A phenylalanine on one strand of the target, UPF0235 protein GX298_08445 from Planctomycetota, marks this binding site. It follows a loop containing proline and valine, and charged side chains lie nearby. The binder is a 122-residue nanobody.

Target sequence: MSKRADKTADTSEVSPVPFARFTVKVVPGSSRTQCCGVHDGMMRIRLAAPPEKGKANKALIAYLAGLLSVKKNAVRILSGQAAPIKQIVVEGLDDATVTACLDRATS

Starting nanobody: QVQLQESGGGLVQAGGSLRLSCAASGTTIDDSVMGWYRQAPGKERELVAGIYVSGGTNYADSVKGRFTISRDNAKNTVYLQMNSLKPEDTAVYYCAVHPPGADPTSGENFYWGQGTQVTVSS

Backbone model:
């Protein structure tokens, strides 16, 4: 089995500037936002947010930024803006650091 | 459409300094992640320094304390100040931009400059 070089993937072979990437599942919340544990590789987050469009995502970003001790603009929803399952990227952290922070917030 | 033009490279003696510039056109860079990469002959291209939208920075261990990345959003330009240069820093230096909305953890949708040569003589 020979390895293929793909000229269109040249940039994919270079390490990007470091980001953490993880998946959350947003569950309709009660009076407070909380991490509820990992299931199927996704952190479940019960989100206490107004029902208005866009406010739930803003609340999620603010919660994660506070939890991870980063600025709000360091947290971005990569995909799933309108879905309960969302991919999150965070500037300047690695995946292990994020996992540890989220686990602590659960207990 | 998006173009990055590096400048400021050249020949310098060990211990010297250079400042690289990367002027962007075809887009604004203020909401993008920017990086400097380098590639020595026969080696893979490696990240040297990155600057995030938040203003945070990241440096390769080999350049920490000697190199500083910065940006000037009004000039749509990113810089790499390189101090205490060593022969091991000899490489072609490339600027790269990762615009907003793309997956920054993959190598897709990076825009690259053509590179500027830095040669450090002993």
């Amino acid at each position: 089995m020979s390895k293929r070089a793909d000229k269109t993937a040249d940039t994919s072979e270079v390490s990007p500037v470091p980001f953490a990437r993880f998946t959350v599942k947003v569950v309709p919340g009660s009076s407070r936002t909380q991490c509820c544990g990992v299931h199927d590789g996704m952190m479940r987050i019960r989100l206490a947010a107004p029902p208005e469009k866009g406010k739930a995502n803003k609340a999620l970003i603010a919660y994660l930024a506070g939890l991870l001790s980063v600025k709000k603009n360091a947290v971005r929803i990569l995909s799933g803006q309108a879905a309960p399952i969302k991919q999150i990227v965070v500037e300047g952290l690695d995946d292990a650091t994020v996992t540890a922070c989220l686990d602590r917030a659960t207990s | 459409q998006v173009q990055l033009q590096e400048s400021g490279g050249g020949l310098v003696q060990a211990g010297g300094s250079l400042r690289l510039s990367c002027a962007a056109s075809g887009t604004t860079i203020d909401d993008s992640v920017m990086g400097w990469y380098r590639q020595a002959p026969g080696k893979e291209r490696e990240l040297v320094a990155g600057i995030y939208v938040s203003g945070g920075t990241n440096y390769a261990d080999s350049v920490k304390g000697r190199f500083t990345i910065s940006r000037d959003n009004a000039k749509n330009t990113v810089y790499l100040q390189m101090n205490s240069l060593k022969p091991e820093d000899t490489a072609v230096y490339y600027c790269a931009v990762h615009p907003p909305g793309a997956d920054p953890t993959s190598g897709e949708n990076f825009y690259w400059g053509q590179g500027t040569q830095v040669t450090v003589s002993s």

Every structure and outcome here comes from a computer model, and none from an experiment. Residues are numbered sequentially along each chain, without an antibody numbering scheme.

At the start, the nanobody's three binding loops, CDR1, CDR2 and CDR3, converge on that phenylalanine, Phe19, while framework residues meet the target's Val14 and Val17. Each variant makes one substitution in the current lead, initially the starting design, and is compared with it.

## Tyr52 to Trp

Changing Tyr52 to Trp in CDR2 makes the design rank far lower. The tyrosine lies against the target's Val17, Pro18, Phe19, Glu91 and Gly92, and hydrogen bonds to the backbone of Pro18 and Gly92. With tryptophan, the model cannot place the binder reliably. The larger ring, which has no hydroxyl, probably suits this spot poorly.

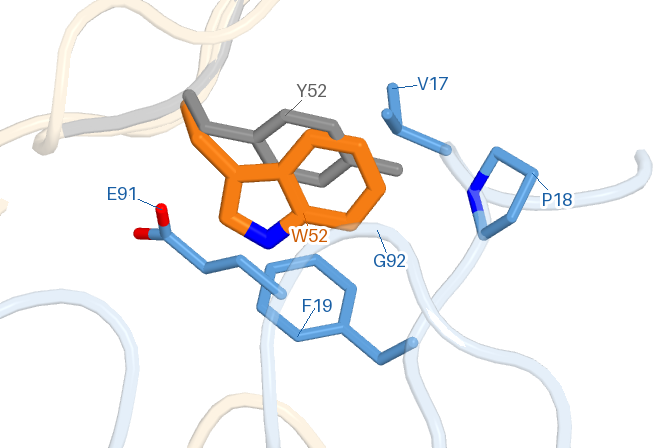
Tyr52 to Trp near Pro18, Phe19 and Gly92, with the variant overlaid on the earlier pose, the old side chain gray, the new one orange and target residues blue. Each close-up shows one of several predicted models, with close polar atoms joined by dashes; the text goes by what most predictions agree on, which may be fewer bonds.

## Asp103 to Trp

With Asp103 to Trp in CDR3, predicted affinity decreases sharply. The aspartate forms a salt bridge with the target's Arg21 and touches Leu78. Tryptophan cannot supply that negative charge, a plausible reason why no dependable binding arrangement emerges.

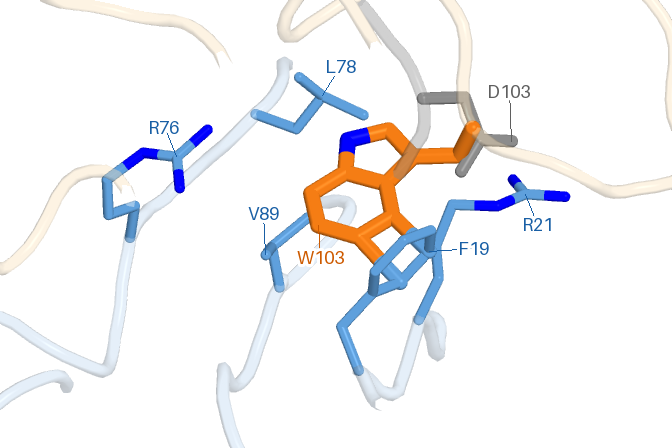
Asp103 to Trp, with the target's Phe19, Arg21, Arg76, Leu78 and Val89.

## His98 to Met

The CDR3 substitution His98 to Met ranks higher. Histidine has no consistent partner on the target, whereas methionine just grazes Phe19. Elsewhere, the binder's Thr105 loses its hydrogen bond to Arg21. A flexible, nonpolar side chain may sit better beside the target's ring, though so faint a contact hardly explains the gain. This variant becomes the current lead.

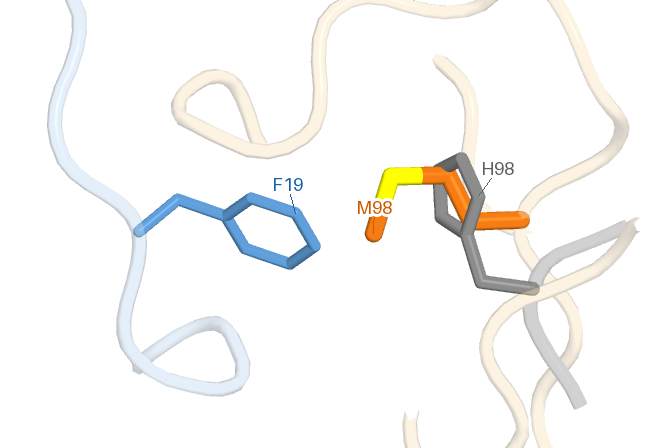
His98 to Met beside the target's Phe19.

## Asn58 to Tyr

The modelled interface improves with Asn58 to Tyr in CDR2. Both side chains rest against the target's Pro18, so the partner is unchanged. Aromatic rings often stack well on proline, and tyrosine probably covers it better than a small amide does. Tyr58 joins Met98 in the current lead.

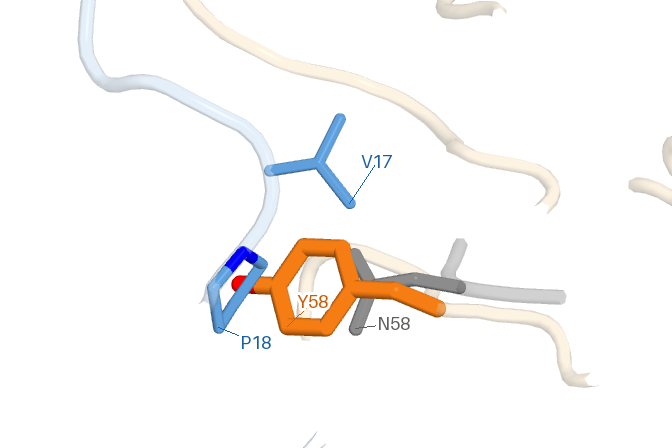
Asn58 to Tyr, with the target's Val17 and Pro18.

## Tyr58 to Trp

Tyr58 to Trp leaves the ranking about level. Tryptophan keeps the contact with the target's Pro18, suggesting that either aromatic serves. The binder's Glu44 also comes close to the target's Glu13, a potentially unfavorable meeting of like charges. The current lead keeps tyrosine.

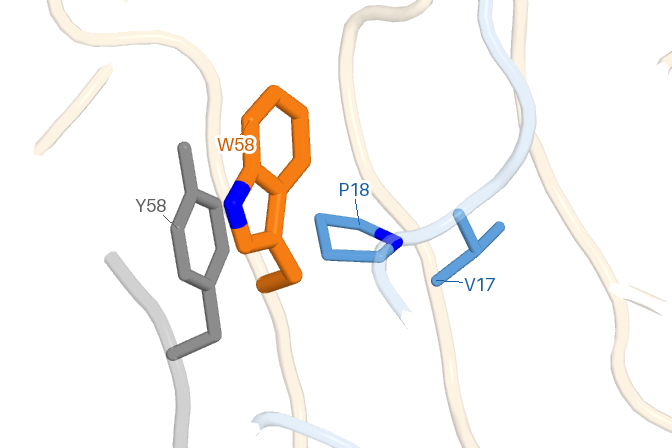
Tyr58 to Trp, with the target's Val17 and Pro18.

## Tyr52 to Trp in the current lead

Made alongside Met98 and Tyr58, Tyr52 to Trp is expected to give a much weaker binder. This time the model does place it. Tryptophan touches the same target residues as tyrosine and still hydrogen bonds to the Pro18 backbone, but the bond to Gly92 is gone. Its ring nitrogen apparently cannot replace a hydroxyl, which can both donate and accept.

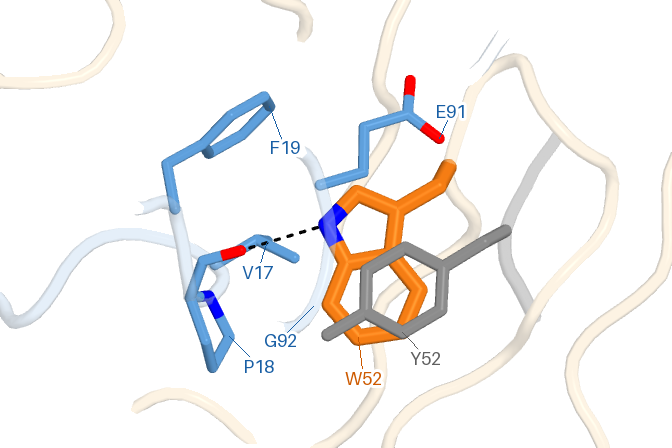
Tyr52 to Trp, with the target's Val17, Pro18, Phe19, Glu91 and Gly92.

## Tyr58 to Arg

Predicted affinity decreases steeply for Tyr58 to Arg. Arginine still reaches the target's Pro18, and the binder's Tyr111 gains a contact with Lys7, so lost contacts do not account for the result. A flexible, charged side chain may simply cover proline less well than an aromatic ring.

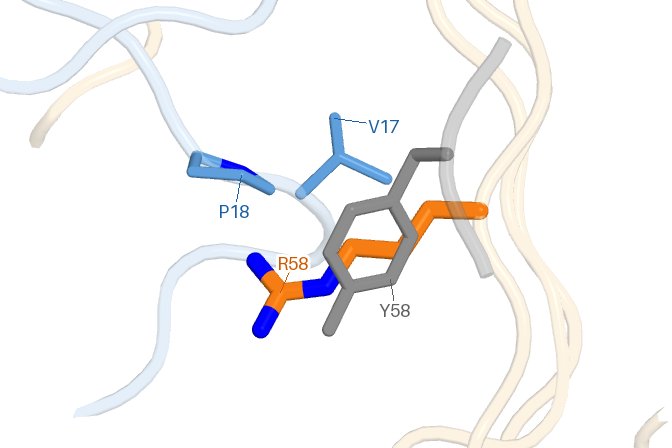
Tyr58 to Arg, with the target's Val17 and Pro18.

## Ala102 to Asn

Ala102 to Asn, in CDR3, ranks much the same as the current lead and is not kept. Both residues hydrogen bond to the target's Arg76 through their own backbone, so the new amide seems to add little.

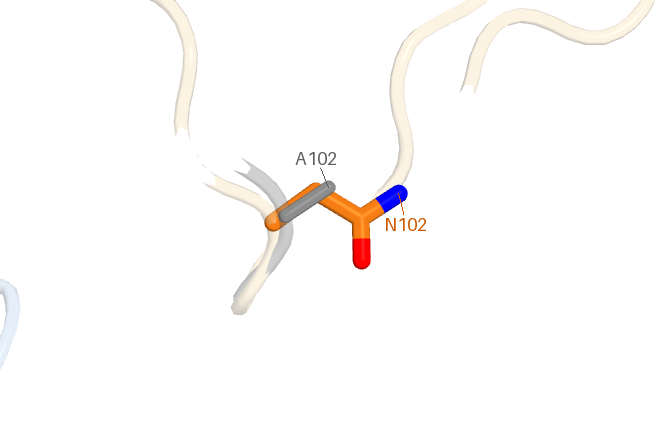
Ala102 to Asn, with the old binder overlaid on the new pose and no target residue near enough to draw.

## Pro104 to Leu

The modelled interface deteriorates badly with Pro104 to Leu. This CDR3 proline nestles against the target's Phe19 and Val89, while the leucine variant has no trustworthy placement. Leucine is nonpolar too, so the likely losses are proline's compact shape and its restraint on the loop.

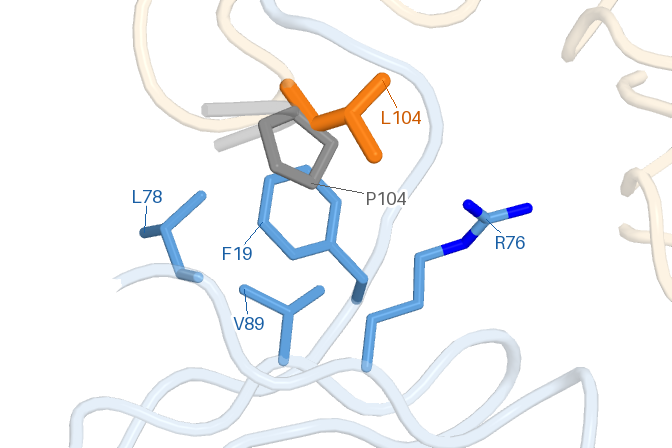
Pro104 to Leu, with the target's Phe19, Arg76, Leu78 and Val89.

## Tyr52 to Phe

Tyr52 to Phe ranks far lower. Phenylalanine keeps all of tyrosine's packing partners but loses the hydrogen bonds to the target's backbone at Pro18 and Gly92. Because the two side chains differ only by a hydroxyl, this is the clearest evidence that the hydroxyl matters.

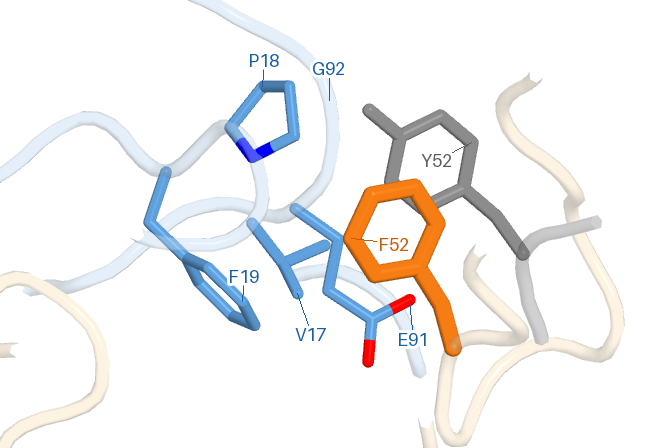
Tyr52 to Phe, with the target's Val17, Pro18, Phe19, Glu91 and Gly92.

## Tyr52 to Arg

A much weaker binder is expected from Tyr52 to Arg, whose position on the target the model cannot settle. Arginine can donate hydrogen bonds and might in principle pair with the target's Glu91. It seems unable, however, to reproduce tyrosine's packing and precisely held hydroxyl.

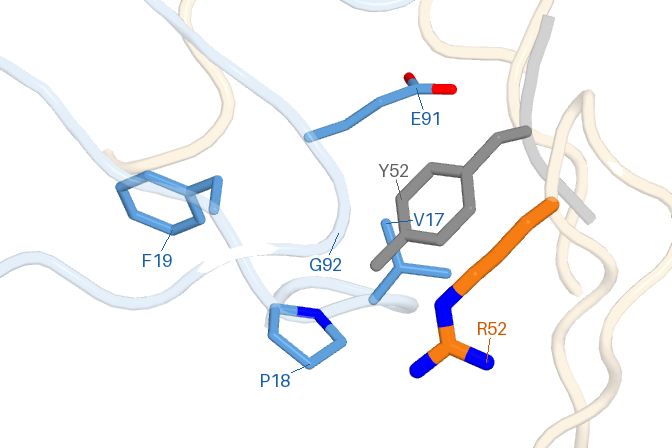
Tyr52 to Arg, with the target's Val17, Pro18, Phe19, Glu91 and Gly92.

## Val33 to Ala

Val33 to Ala, in CDR1, greatly decreases predicted affinity. Valine touches the target's Val17 and Phe19, and with alanine no convincing complex emerges. Trimming the side chain probably leaves a gap in this nonpolar cluster.

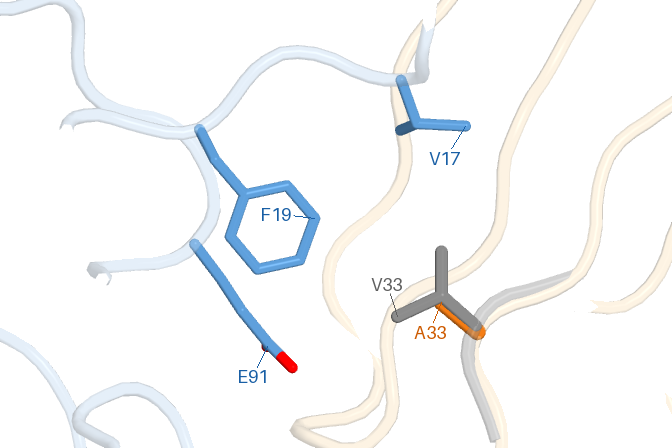
Val33 to Ala near the target's Val17, Phe19 and Glu91, with the variant overlaid on the earlier pose.

## Asp103 to Trp in the current lead

With Met98 and Tyr58 present, Asp103 to Trp ranks lower. Tryptophan gives up the Arg21 salt bridge and the Leu78 contact, lying instead against the target's Phe19, Val89 and Glu91. The binder's Val33 and Tyr52 lose touch with Phe19, Ala102 loses its backbone bond to Arg76, and Glu44 approaches the target's like-charged Glu13. The bulky ring appears to win its contacts at its neighbors' expense.

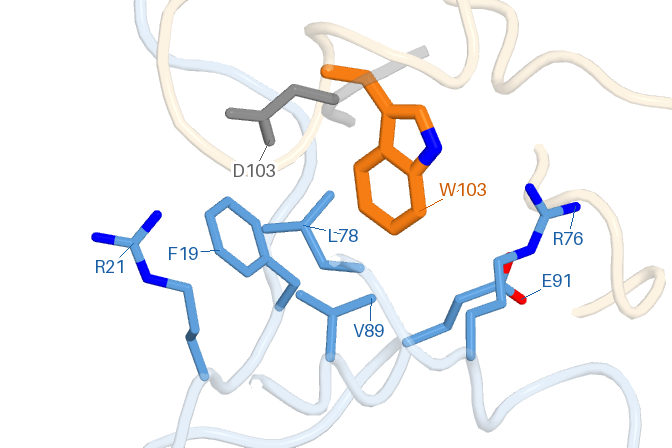
Asp103 to Trp, with the target's Phe19, Arg21, Val89 and Glu91 among the residues drawn.

## Ala102 to Lys

Predicted affinity is essentially unchanged by Ala102 to Lys. The backbone hydrogen bond to the target's Arg76 gives way to glancing contacts with Arg76 and Leu78. Together with the asparagine variant, this suggests a tolerant position whose bond is dispensable. Alanine stays.

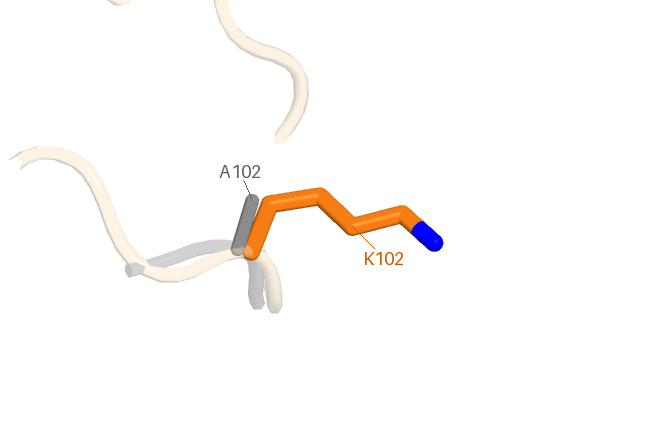
Ala102 to Lys, with the old binder overlaid on the new pose and no target residue within drawing range.

## Glu108 to Lys

Glu108 to Lys, in CDR3, is expected to make a stronger binder. Glutamate has no lasting contact with the target, but lysine lies against Glu13, and the binder's neighboring Gly107 gains a backbone-to-backbone hydrogen bond with Val14. Reversing the charge may let CDR3 settle closer to this acidic stretch, although no salt bridge is modelled. Lys108 is carried into the current lead.

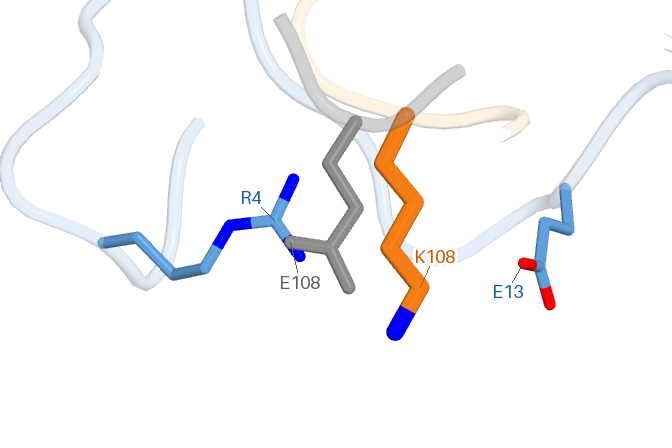
Glu108 to Lys near the target's Arg4 and Glu13, with the old binder overlaid on the new pose.

## Tyr58 to Ile

For Tyr58 to Ile, the modelled interface deteriorates severely. Tyrosine covers the target's Pro18, whereas the isoleucine variant cannot be placed with any certainty. Being nonpolar is apparently not enough here, which fits a preference for a flat aromatic face.

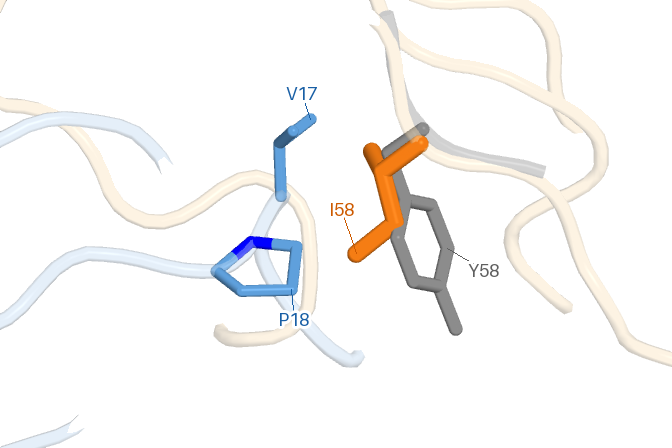
Tyr58 to Ile near the target's Val17 and Pro18, with the variant overlaid on the earlier pose.

## Val53 to Phe

Val53 to Phe, in CDR2, ranks lower. The backbone hydrogen bond to the target's Glu91 survives, but the side chain trades Asn73 for Phe19 and Arg76. Next door, the binder's Ser54 loses its backbone bond to Lys71 and its contact with Ala74. The larger ring probably nudges CDR2 away from these residues.

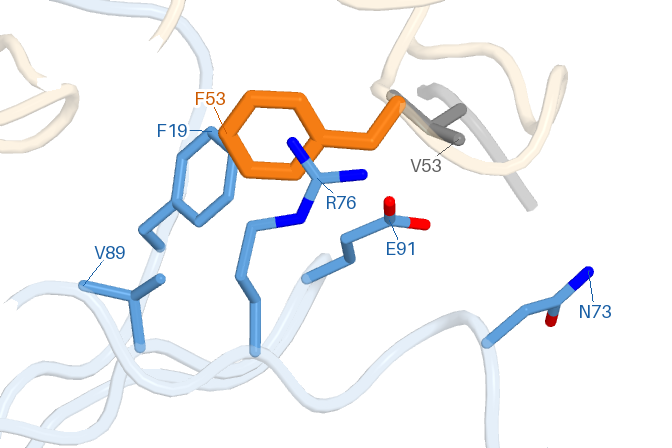
Val53 to Phe, with the target's Phe19, Asn73, Arg76, Val89 and Glu91.

## What this target wants

The best design combines His98 to Met, Asn58 to Tyr and Glu108 to Lys. It ranks far higher than the start, and its interface is predicted with confidence.

Final nanobody: QVQLQESGGGLVQAGGSLRLSCAASGTTIDDSVMGWYRQAPGKERELVAGIYVSGGTYYADSVKGRFTISRDNAKNTVYLQMNSLKPEDTAVYYCAVMPPGADPTSGKNFYWGQGTQVTVSS

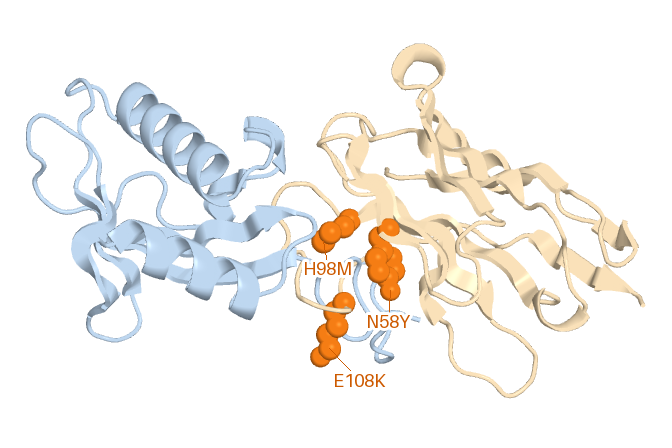
The final complex, with the target pale blue, the binder pale orange and side chains that differ from the start as orange spheres.

The predictions favor a close fit around the target's Phe19, built from the binder's Val33, Tyr52 and Pro104. Position 52 needs tyrosine's hydroxyl as well as its ring, to reach the backbone of Pro18 and Gly92. They also favor an aromatic at 58 over Pro18, aspartate at 103 opposite Arg21, methionine over histidine at 98, and lysine over glutamate at 108 near Glu13. Position 102 tolerates the changes tried. The binder's Ser54 bonds to Glu91, and its Tyr37, Arg45, Leu47, Phe110 and Trp112 line the target's loop from Val14 to Val17, though none of these is tested by substitution.

The predictions argue against replacing Tyr52 or Pro104, shrinking Val33, or putting arginine or isoleucine at 58. They also discourage bulky rings at 53 and 103, where reaching Phe19 comes at the cost of established contacts.